Mutating a nanobody against a putative gamma-glutamylcyclotransferase

The target is a putative gamma-glutamylcyclotransferase from Desulfobacterales.

Target sequence: MNIFAYGTLWIPDVMYAVTAREFRFKNAILRGYARFTVKGESYPGIIPVTDAVTEGIIYFDVDELSLERLDAFEGDLYQRKPVRVETKEREIQDAEAYVVKPKFRDHLSSSDWNMKEFDQKHLKAFLETYQGFQKNL

Starting nanobody, numbered sequentially rather than by an antibody scheme: QVQLQESGGGLVQPGGSLRLSCAASGFTFGRYVLRWYRQAPGEEREFVAFIGSYTDITNYADSVKGRFTISRDNGKNTLYLQMNSLKPEDTAVYFCVAEYPGYEDSWGQGTQVTVSS

This is the structural model for those sequences.
């Protein structure tokens, strides 16, 4: 299964922390979706928006155990949905992405999410909190 | 100021071997995904090999699989490409690249490999 990542999983450190795996990736864009911060949180979600474009990466060949860990990590706010992404090499690839469920759309702010800001300011605390408060405790 | 410097290129006969090195200064390889690319005259840059940051996961272009081996030594801040059974079509400038998603890639200046009888 290929996974398109546009938020915290765009950072390989997070992907590795969740799955204990490392996957091949390419830069990609997702058309028809817009990314916003989740209100009061350091992480984002996407929703369908005509003509919007969301940048990120596609992870290739994500195994079933890793998908189970990713689904648990993302939790109830998101649903994993089929999408088509375009790589930097202009190849169309089938993938899945975590999309905010319609009933939680009002949890999103009006502001985009910045990956570099998250990496620089929030990543360390995010990983420490994740490791300390995993749902499987 | 990240700098990558390739070395080990040269002229070699078909069937021969070369080992490319890429040394980093100004940063530590640790979290970075490392790649080799090549570019022949008049062609686009072509992916050659990939090595991950957390595991020994590697990936190769089909054209080099079984002949080339990528490796890294994070203690020496150095990336390697062992090239065996070289063919004339391997003639290119070879670039090392340090990549982290969402950041600009860091590229070396390249090293020329020429395979000719």

Every structure and outcome here is a computed prediction, and no binding has been measured.

Round 1. The mutation T58I changes a residue in the binder's CDR2 that has no stable contact with the target. Is this variant worth synthesizing if the goal is tighter binding?

Prediction: Yes, likely so; it is expected to bind better than the starting design. I58 makes no lasting contact either, but its neighbours shift. Binder D56 settles against target E22 despite their like charges, and binder I57 reaches target F23. Binder S53 and T55 lose side-chain hydrogen bonds to E22, and Y54 stops resting on target D13. The benefit may be indirect, through the way the loop sits. This variant becomes the current lead.

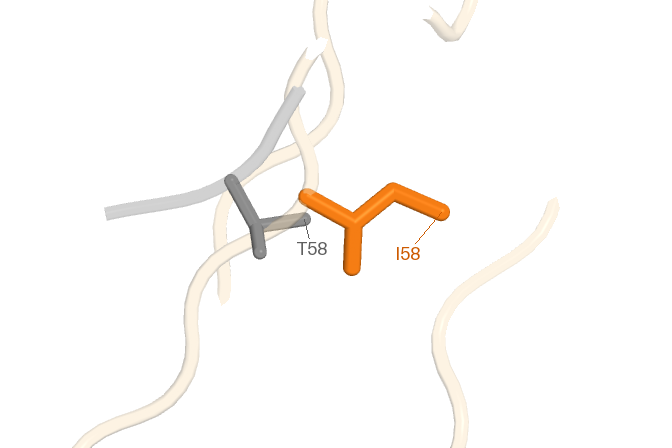
T58I, with the old side chain gray and the new one orange; target residues, blue in close-ups, are too distant to be drawn here. Dashes in these pictures mark polar contacts in a single prediction; the discussion ignores those that don't recur across predictions.

Round 2. E99F and Y100R change CDR3, where E99 lies against target F25, and Y100 touches target P12 and hydrogen-bonds to D13. Is binding diminished in this variant?

Prediction: Yes, modelled binding is greatly diminished. No reliable complex emerges, so the new contacts are unknown. Removing the ring beside target P12 may contribute, but the mutations cannot be judged separately here.

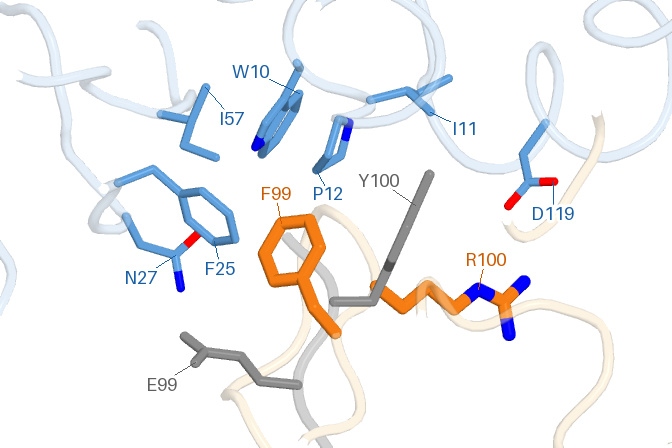
E99F and Y100R, with target residues including P12, F25 and D119.

Round 3. S53Y enlarges a CDR2 residue whose backbone hydrogen-bonds to target E22. Is it true or false that the variant no longer binds as well as the current lead?

Prediction: True, it is predicted to bind less well. Y53 keeps the backbone bond but its ring gains nothing, and binder Y100 loses its hydrogen bond to target D13. The extra bulk may disturb the fit of the neighbouring loops.

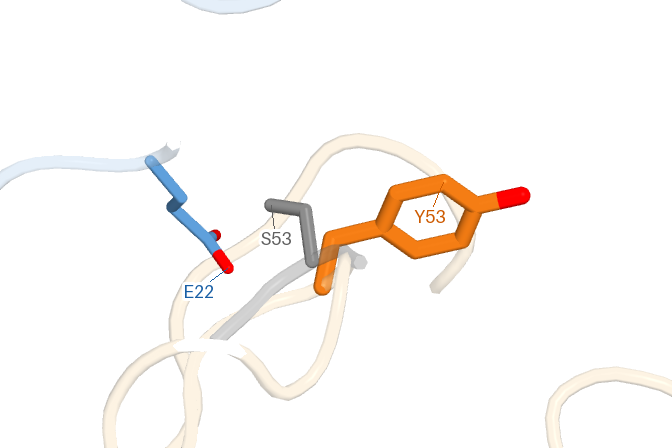
S53Y, with target E22.

Round 4. R31V replaces a CDR1 arginine that forms salt bridges with target D13 and D119. Does the variant retain less affinity than the current lead?

Prediction: Yes, its expected affinity is far lower, and it cannot be placed on the target with confidence. Valine is short and uncharged, so the likely cause is the loss of a positive group linking acidic residues on the target's helices.

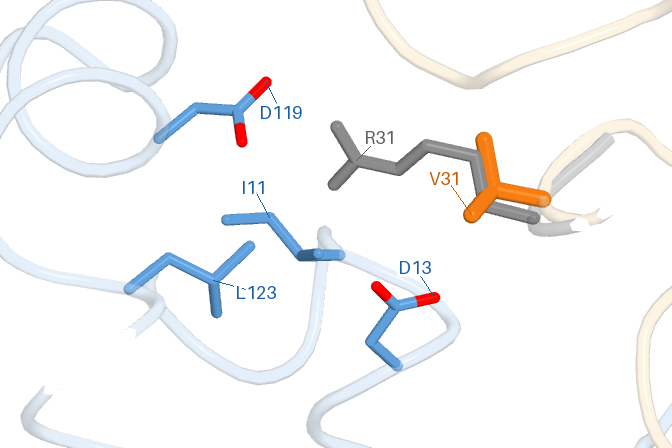
R31V, with target I11, D13, D119 and L123.

Round 5. S53A in CDR2 comes with G102A in CDR3. S53 bonds to target E22 through its backbone, while G102 only grazes target W10, N27, M115 and K116. Does the pair hurt or help binding?

Prediction: It helps computed binding. A53 keeps the backbone bond, A102 nestles against target W10 and M115 and makes a backbone hydrogen bond to K116, and binder I57 gains contact with target R24. The methyl group at 102 plausibly fills a small hydrophobic space and steadies the loop, although either mutation could be responsible. Both join T58I in the current lead.

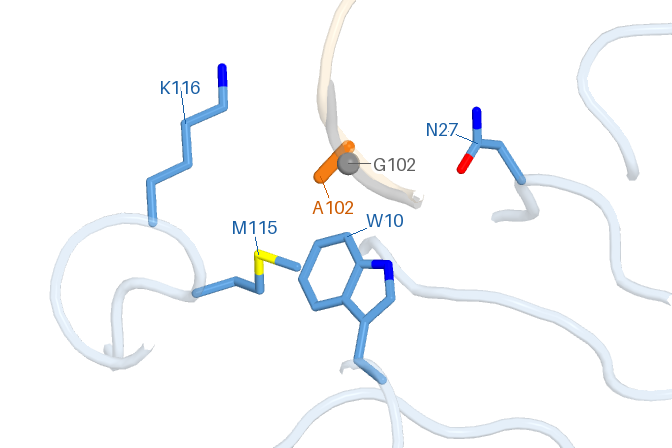
G102A, with target W10, N27, M115 and K116.

Round 6. A53R and A102W enlarge both new alanines. A53 has its backbone bond to target E22, and A102 contacts target W10, M115 and K116. Is this variant worth making for tighter binding?

Prediction: No, it is expected to bind worse. R53 reaches target P12 and forms a salt bridge with D13, while W102 spreads onto target N27, I29, E55 and G56. However, binder R31 loses its bridge to D13, and binder D56 loses its hydrogen bonds to E22. The new contacts seem to displace more useful ones.

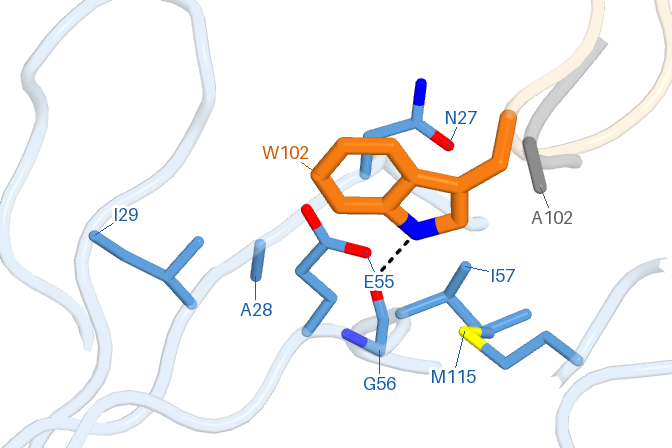
A102W, with target residues including N27, I29, E55, G56 and M115.

Round 7. Y100N and A102R alter CDR3, where Y100 rests on target P12 and A102 meets target W10, M115 and K116. Does binding diminish?

Prediction: Yes, predicted binding falls sharply, with no dependable bound arrangement. Both mutations put polar groups where the current lead meets nonpolar surface, which may explain the loss.

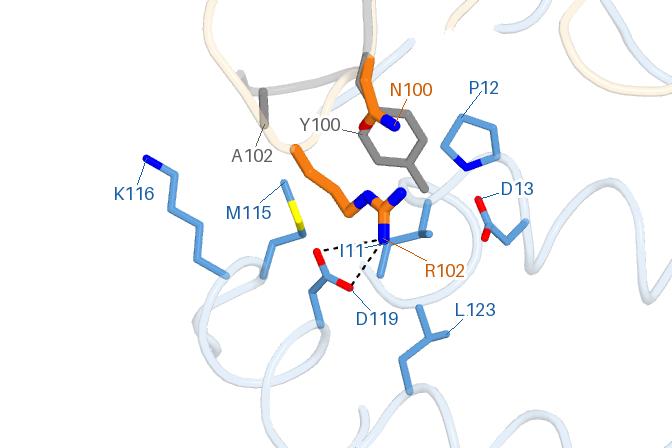
Y100N and A102R, with target residues including P12, M115 and K116.

Round 8. G52L and D56Y both lie in CDR2. G52 just brushes target E22, whereas D56 sits against it and shares hydrogen bonds involving their backbones. True or false: does this variant fall short of the current lead?

Prediction: True, it is modelled to bind far less well, and its position on the target is uncertain. Larger side chains may crowd a loop that has to approach E22 closely, though this pair does not show which one matters.

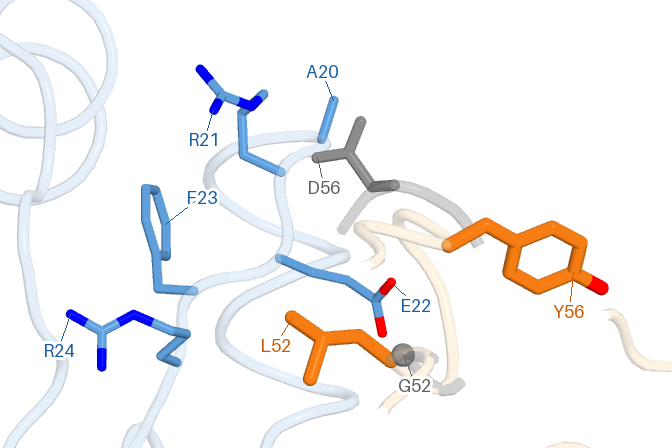
G52L and D56Y laid onto the earlier design's pose, with target A20 through R24.

Round 9. Y54S in CDR2 is paired with E99D in CDR3. Y54 lies against target Y16 and E22, hydrogen-bonds to D13, and bonds to E22 through its backbone; E99 now only skims target F25. Does the variant keep less affinity than the current lead?

Prediction: Yes, much less is predicted, and no trustworthy complex forms. Serine cannot cover the surface that the tyrosine ring does, which is a likely cause, but shortening E99 may also count.

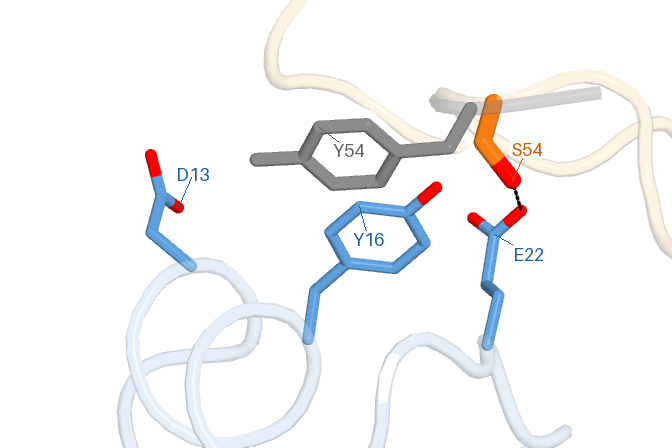
Y54S, with target D13, Y16 and E22.

Round 10. Y54D and D56R replace the CDR2 tyrosine that meets target D13, Y16 and E22 and the aspartate that lies along E22. Do they hurt or help?

Prediction: They hurt modelled binding severely, leaving no clear binding mode. Arginine might seem a good partner for E22, but the aspartate at 54 removes a ring and brings negative charge near target D13 and E22. Either change could be at fault.

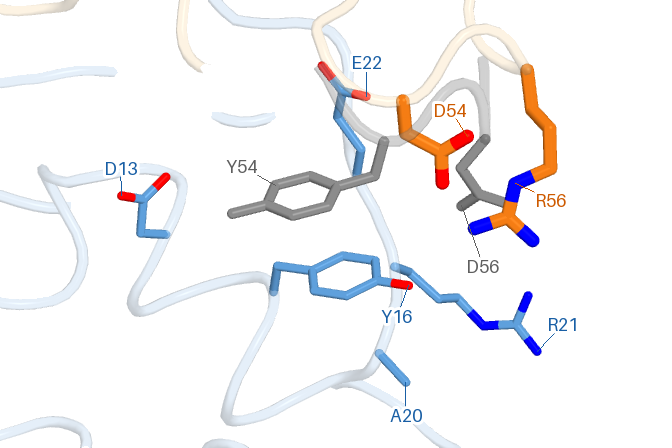
Y54D and D56R, with target residues including D13, Y16, R21 and E22.

Round 11. I57L changes the CDR2 residue lying across target E22, F23 and R24, and P101Y changes the CDR3 proline seated against the target's P12, F25 and I57. Would this variant be worth synthesizing as a tighter binder?

Prediction: No, it is expected to bind far worse. Binder L57 keeps only R24. Y101 gains target W10, I11, M115, N27 and D119 but leaves the target's I57. Meanwhile, binder A102 loses its bond to target K116, and Y103 comes away from M115. The shape of isoleucine, the compact rigidity of proline, or both may matter more than extra reach.

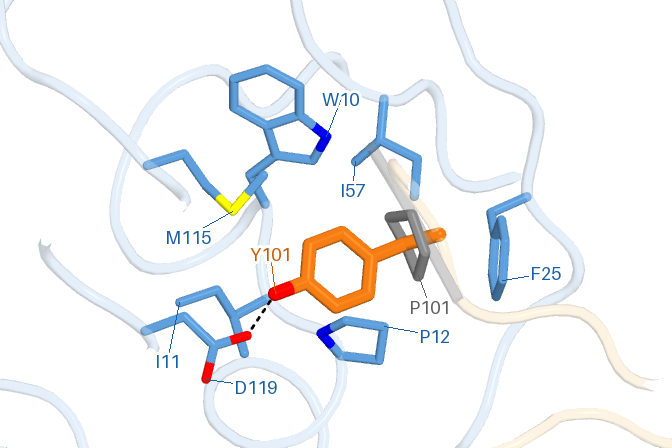
P101Y, with target residues including W10, P12, F25, I57 and M115.

Round 12. Y54L and Y103H each replace a binder tyrosine. Y54 contacts target D13, Y16 and E22, while Y103 in CDR3 leans on target M115 and K116 and hydrogen-bonds to D119. Is binding reduced?

Prediction: Yes, computed binding is greatly reduced, and the placement is too uncertain to read contacts from. Leucine lacks a flat ring and histidine is shorter than tyrosine, so either could fit the target's helices poorly.

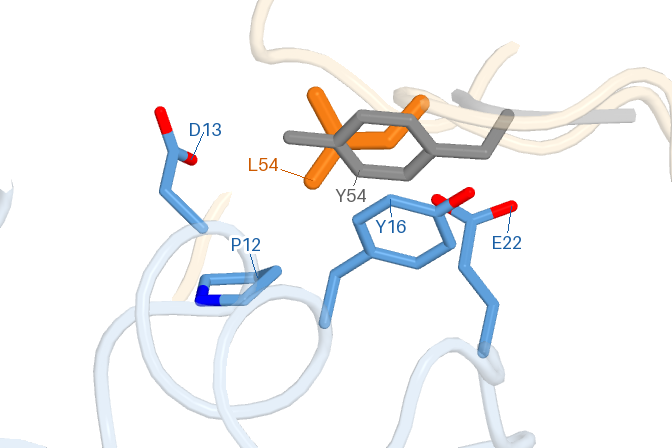
Y54L, with target P12, D13, Y16 and E22.

Round 13. Y100R, this time alone, replaces the CDR3 ring that rests on target P12. Is it true or false that the variant binds less well than the current lead?

Prediction: True, predicted binding is weaker. R100 forms salt bridges with target D13 and D119, but the P12 contact goes, and binder A102 loses its hold on target M115 and K116. Binder R31 already pairs with those aspartates, so another arginine may add too little to repay the lost packing.

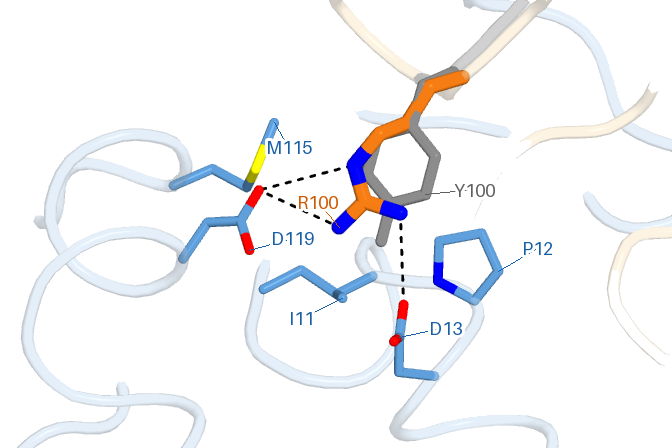
Y100R, with target residues including P12, D13 and D119.

Round 14. G52L alone adds a side chain to the CDR2 glycine that lightly touches target E22. Does this variant retain less affinity than the current lead?

Prediction: Yes, it is predicted to retain far less, with no credible docked structure. This mutation is thus damaging even without the D56Y of round 8. The slight contact does not explain why; glycine may provide room or a backbone shape that the loop needs.

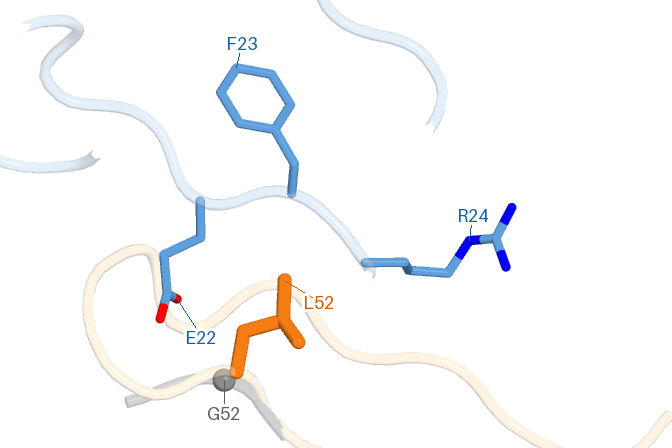
G52L laid onto the earlier design's pose, with target E22, F23 and R24.

Round 15. Y54L now comes with Y103F. Binder Y54 meets target D13, Y16 and E22, and Y103 meets target M115, K116 and D119. Does this combination help or hurt?

Prediction: It hurts expected binding badly, and no convincing complex appears. Position 103 loses only a hydroxyl while 54 loses its whole ring, making Y54L the stronger suspect, though it is not tested alone.

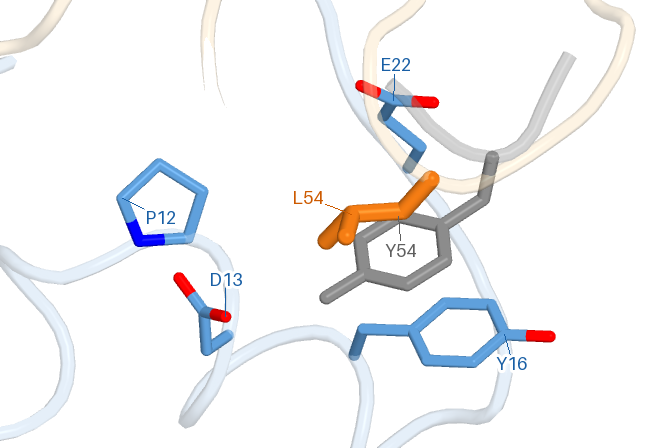
Y54L, shown with target P12, D13, Y16 and E22.

Round 16. G52M puts a flexible, unbranched side chain on the CDR2 glycine that grazes target E22. Is it worth synthesizing in pursuit of tighter binding?

Prediction: No, it is predicted to bind far worse, with no reliable placement. Methionine fares like leucine, which suggests that the trouble lies in added bulk or the loss of glycine's flexibility, whatever the branching.

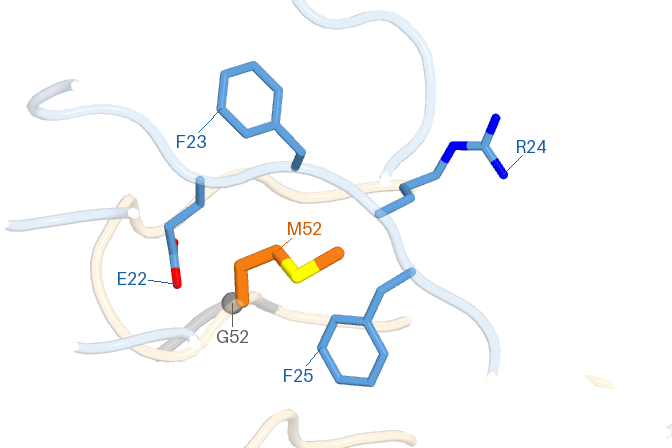
G52M laid onto the earlier design's pose, with target E22 through F25.

Round 17. A53M and Y103F change the CDR2 alanine whose backbone bonds to target E22 and the CDR3 tyrosine that contacts target M115, K116 and D119. Is binding diminished?

Prediction: Yes, modelled binding is diminished. M53 keeps the backbone bond and reaches target P12, but F103 holds only K116. Binder Y100 picks up a hydrogen bond to target D119, and Y54 loses its bond to D13. Bulk at 53 or the missing hydroxyl at 103 could be responsible. The loss is milder than in round 15, which also has Y103F, adding to the suspicion of Y54L.

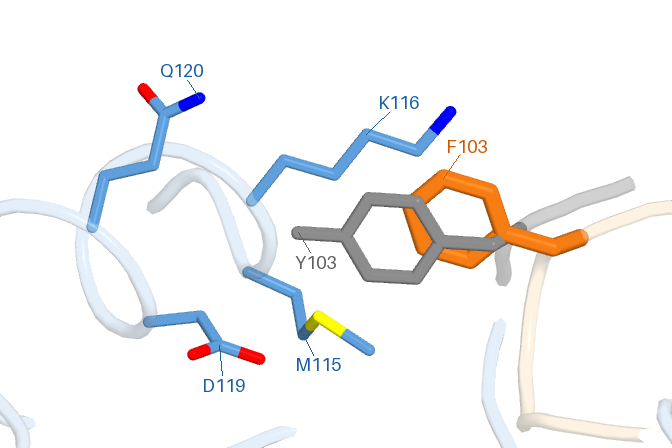
Y103F, with target M115, K116, D119 and Q120.

Round 18. N59E changes a CDR2 residue that scarcely reaches target R24, and Y100F removes the hydroxyl from the CDR3 ring on target P12. Is it true or false that the variant no longer binds as well as the current lead?

Prediction: False; it is predicted to bind better. E59 forms a salt bridge with target R24, and F100 stays on P12. Binder R31 gains packing against target D13, while Y54 loses its hydrogen bond there. The new charge pair is a plausible source of the gain, though neither mutation is isolated. Both are carried forward.

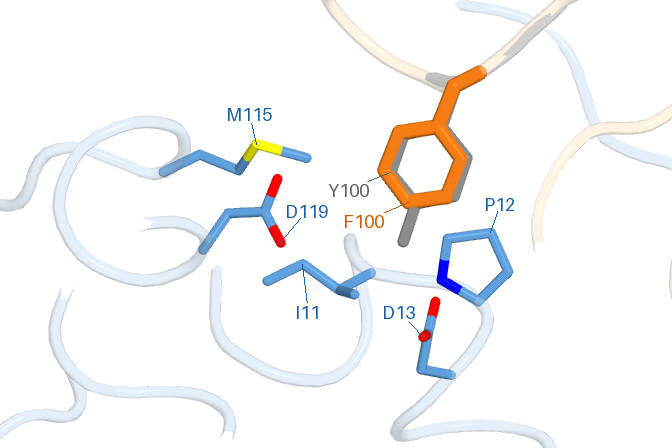
Y100F, with target residues including I11, P12 and D13.

The best design overall carries S53A, T58I, N59E, Y100F and G102A. It is predicted to bind far better than the starting nanobody, with moderate confidence in the modelled interface.

Final sequence: QVQLQESGGGLVQPGGSLRLSCAASGFTFGRYVLRWYRQAPGEEREFVAFIGAYTDIIEYADSVKGRFTISRDNGKNTLYLQMNSLKPEDTAVYFCVAEFPAYEDSWGQGTQVTVSS

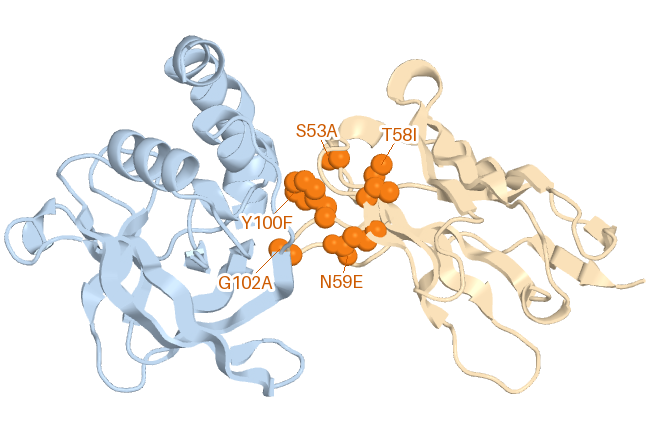
The whole final complex, with the target pale blue, the binder pale orange and the side chains that differ from the start as orange spheres.

The predictions favor a binder that matches this target's charges at particular places: arginine at 31 for target D13 and D119, and probably glutamate at 59 for target R24. In CDR2, they favor a backbone that runs close to target E22 from positions 53 to 56. That goes with glycine at 52, a small residue at 53, tyrosine at 54 against target Y16, isoleucine at 57 across target E22 to R24, and isoleucine at 58, which appears to act indirectly.

In CDR3, they favor an aromatic ring at 100 on target P12, proline at 101 against the target's P12, F25 and I57, alanine at 102 beside target W10 and M115, and tyrosine at 103 reaching target D119. Several of these preferences rest on paired mutations and are less certain individually.

The predictions argue against removing the binder's charge at 31 or its rings at 54 and 100, and against large side chains at 52, 53, 101 and 102. Variants that gain new contacts while giving up those of binder R31, D56 or A102 are expected to bind worse.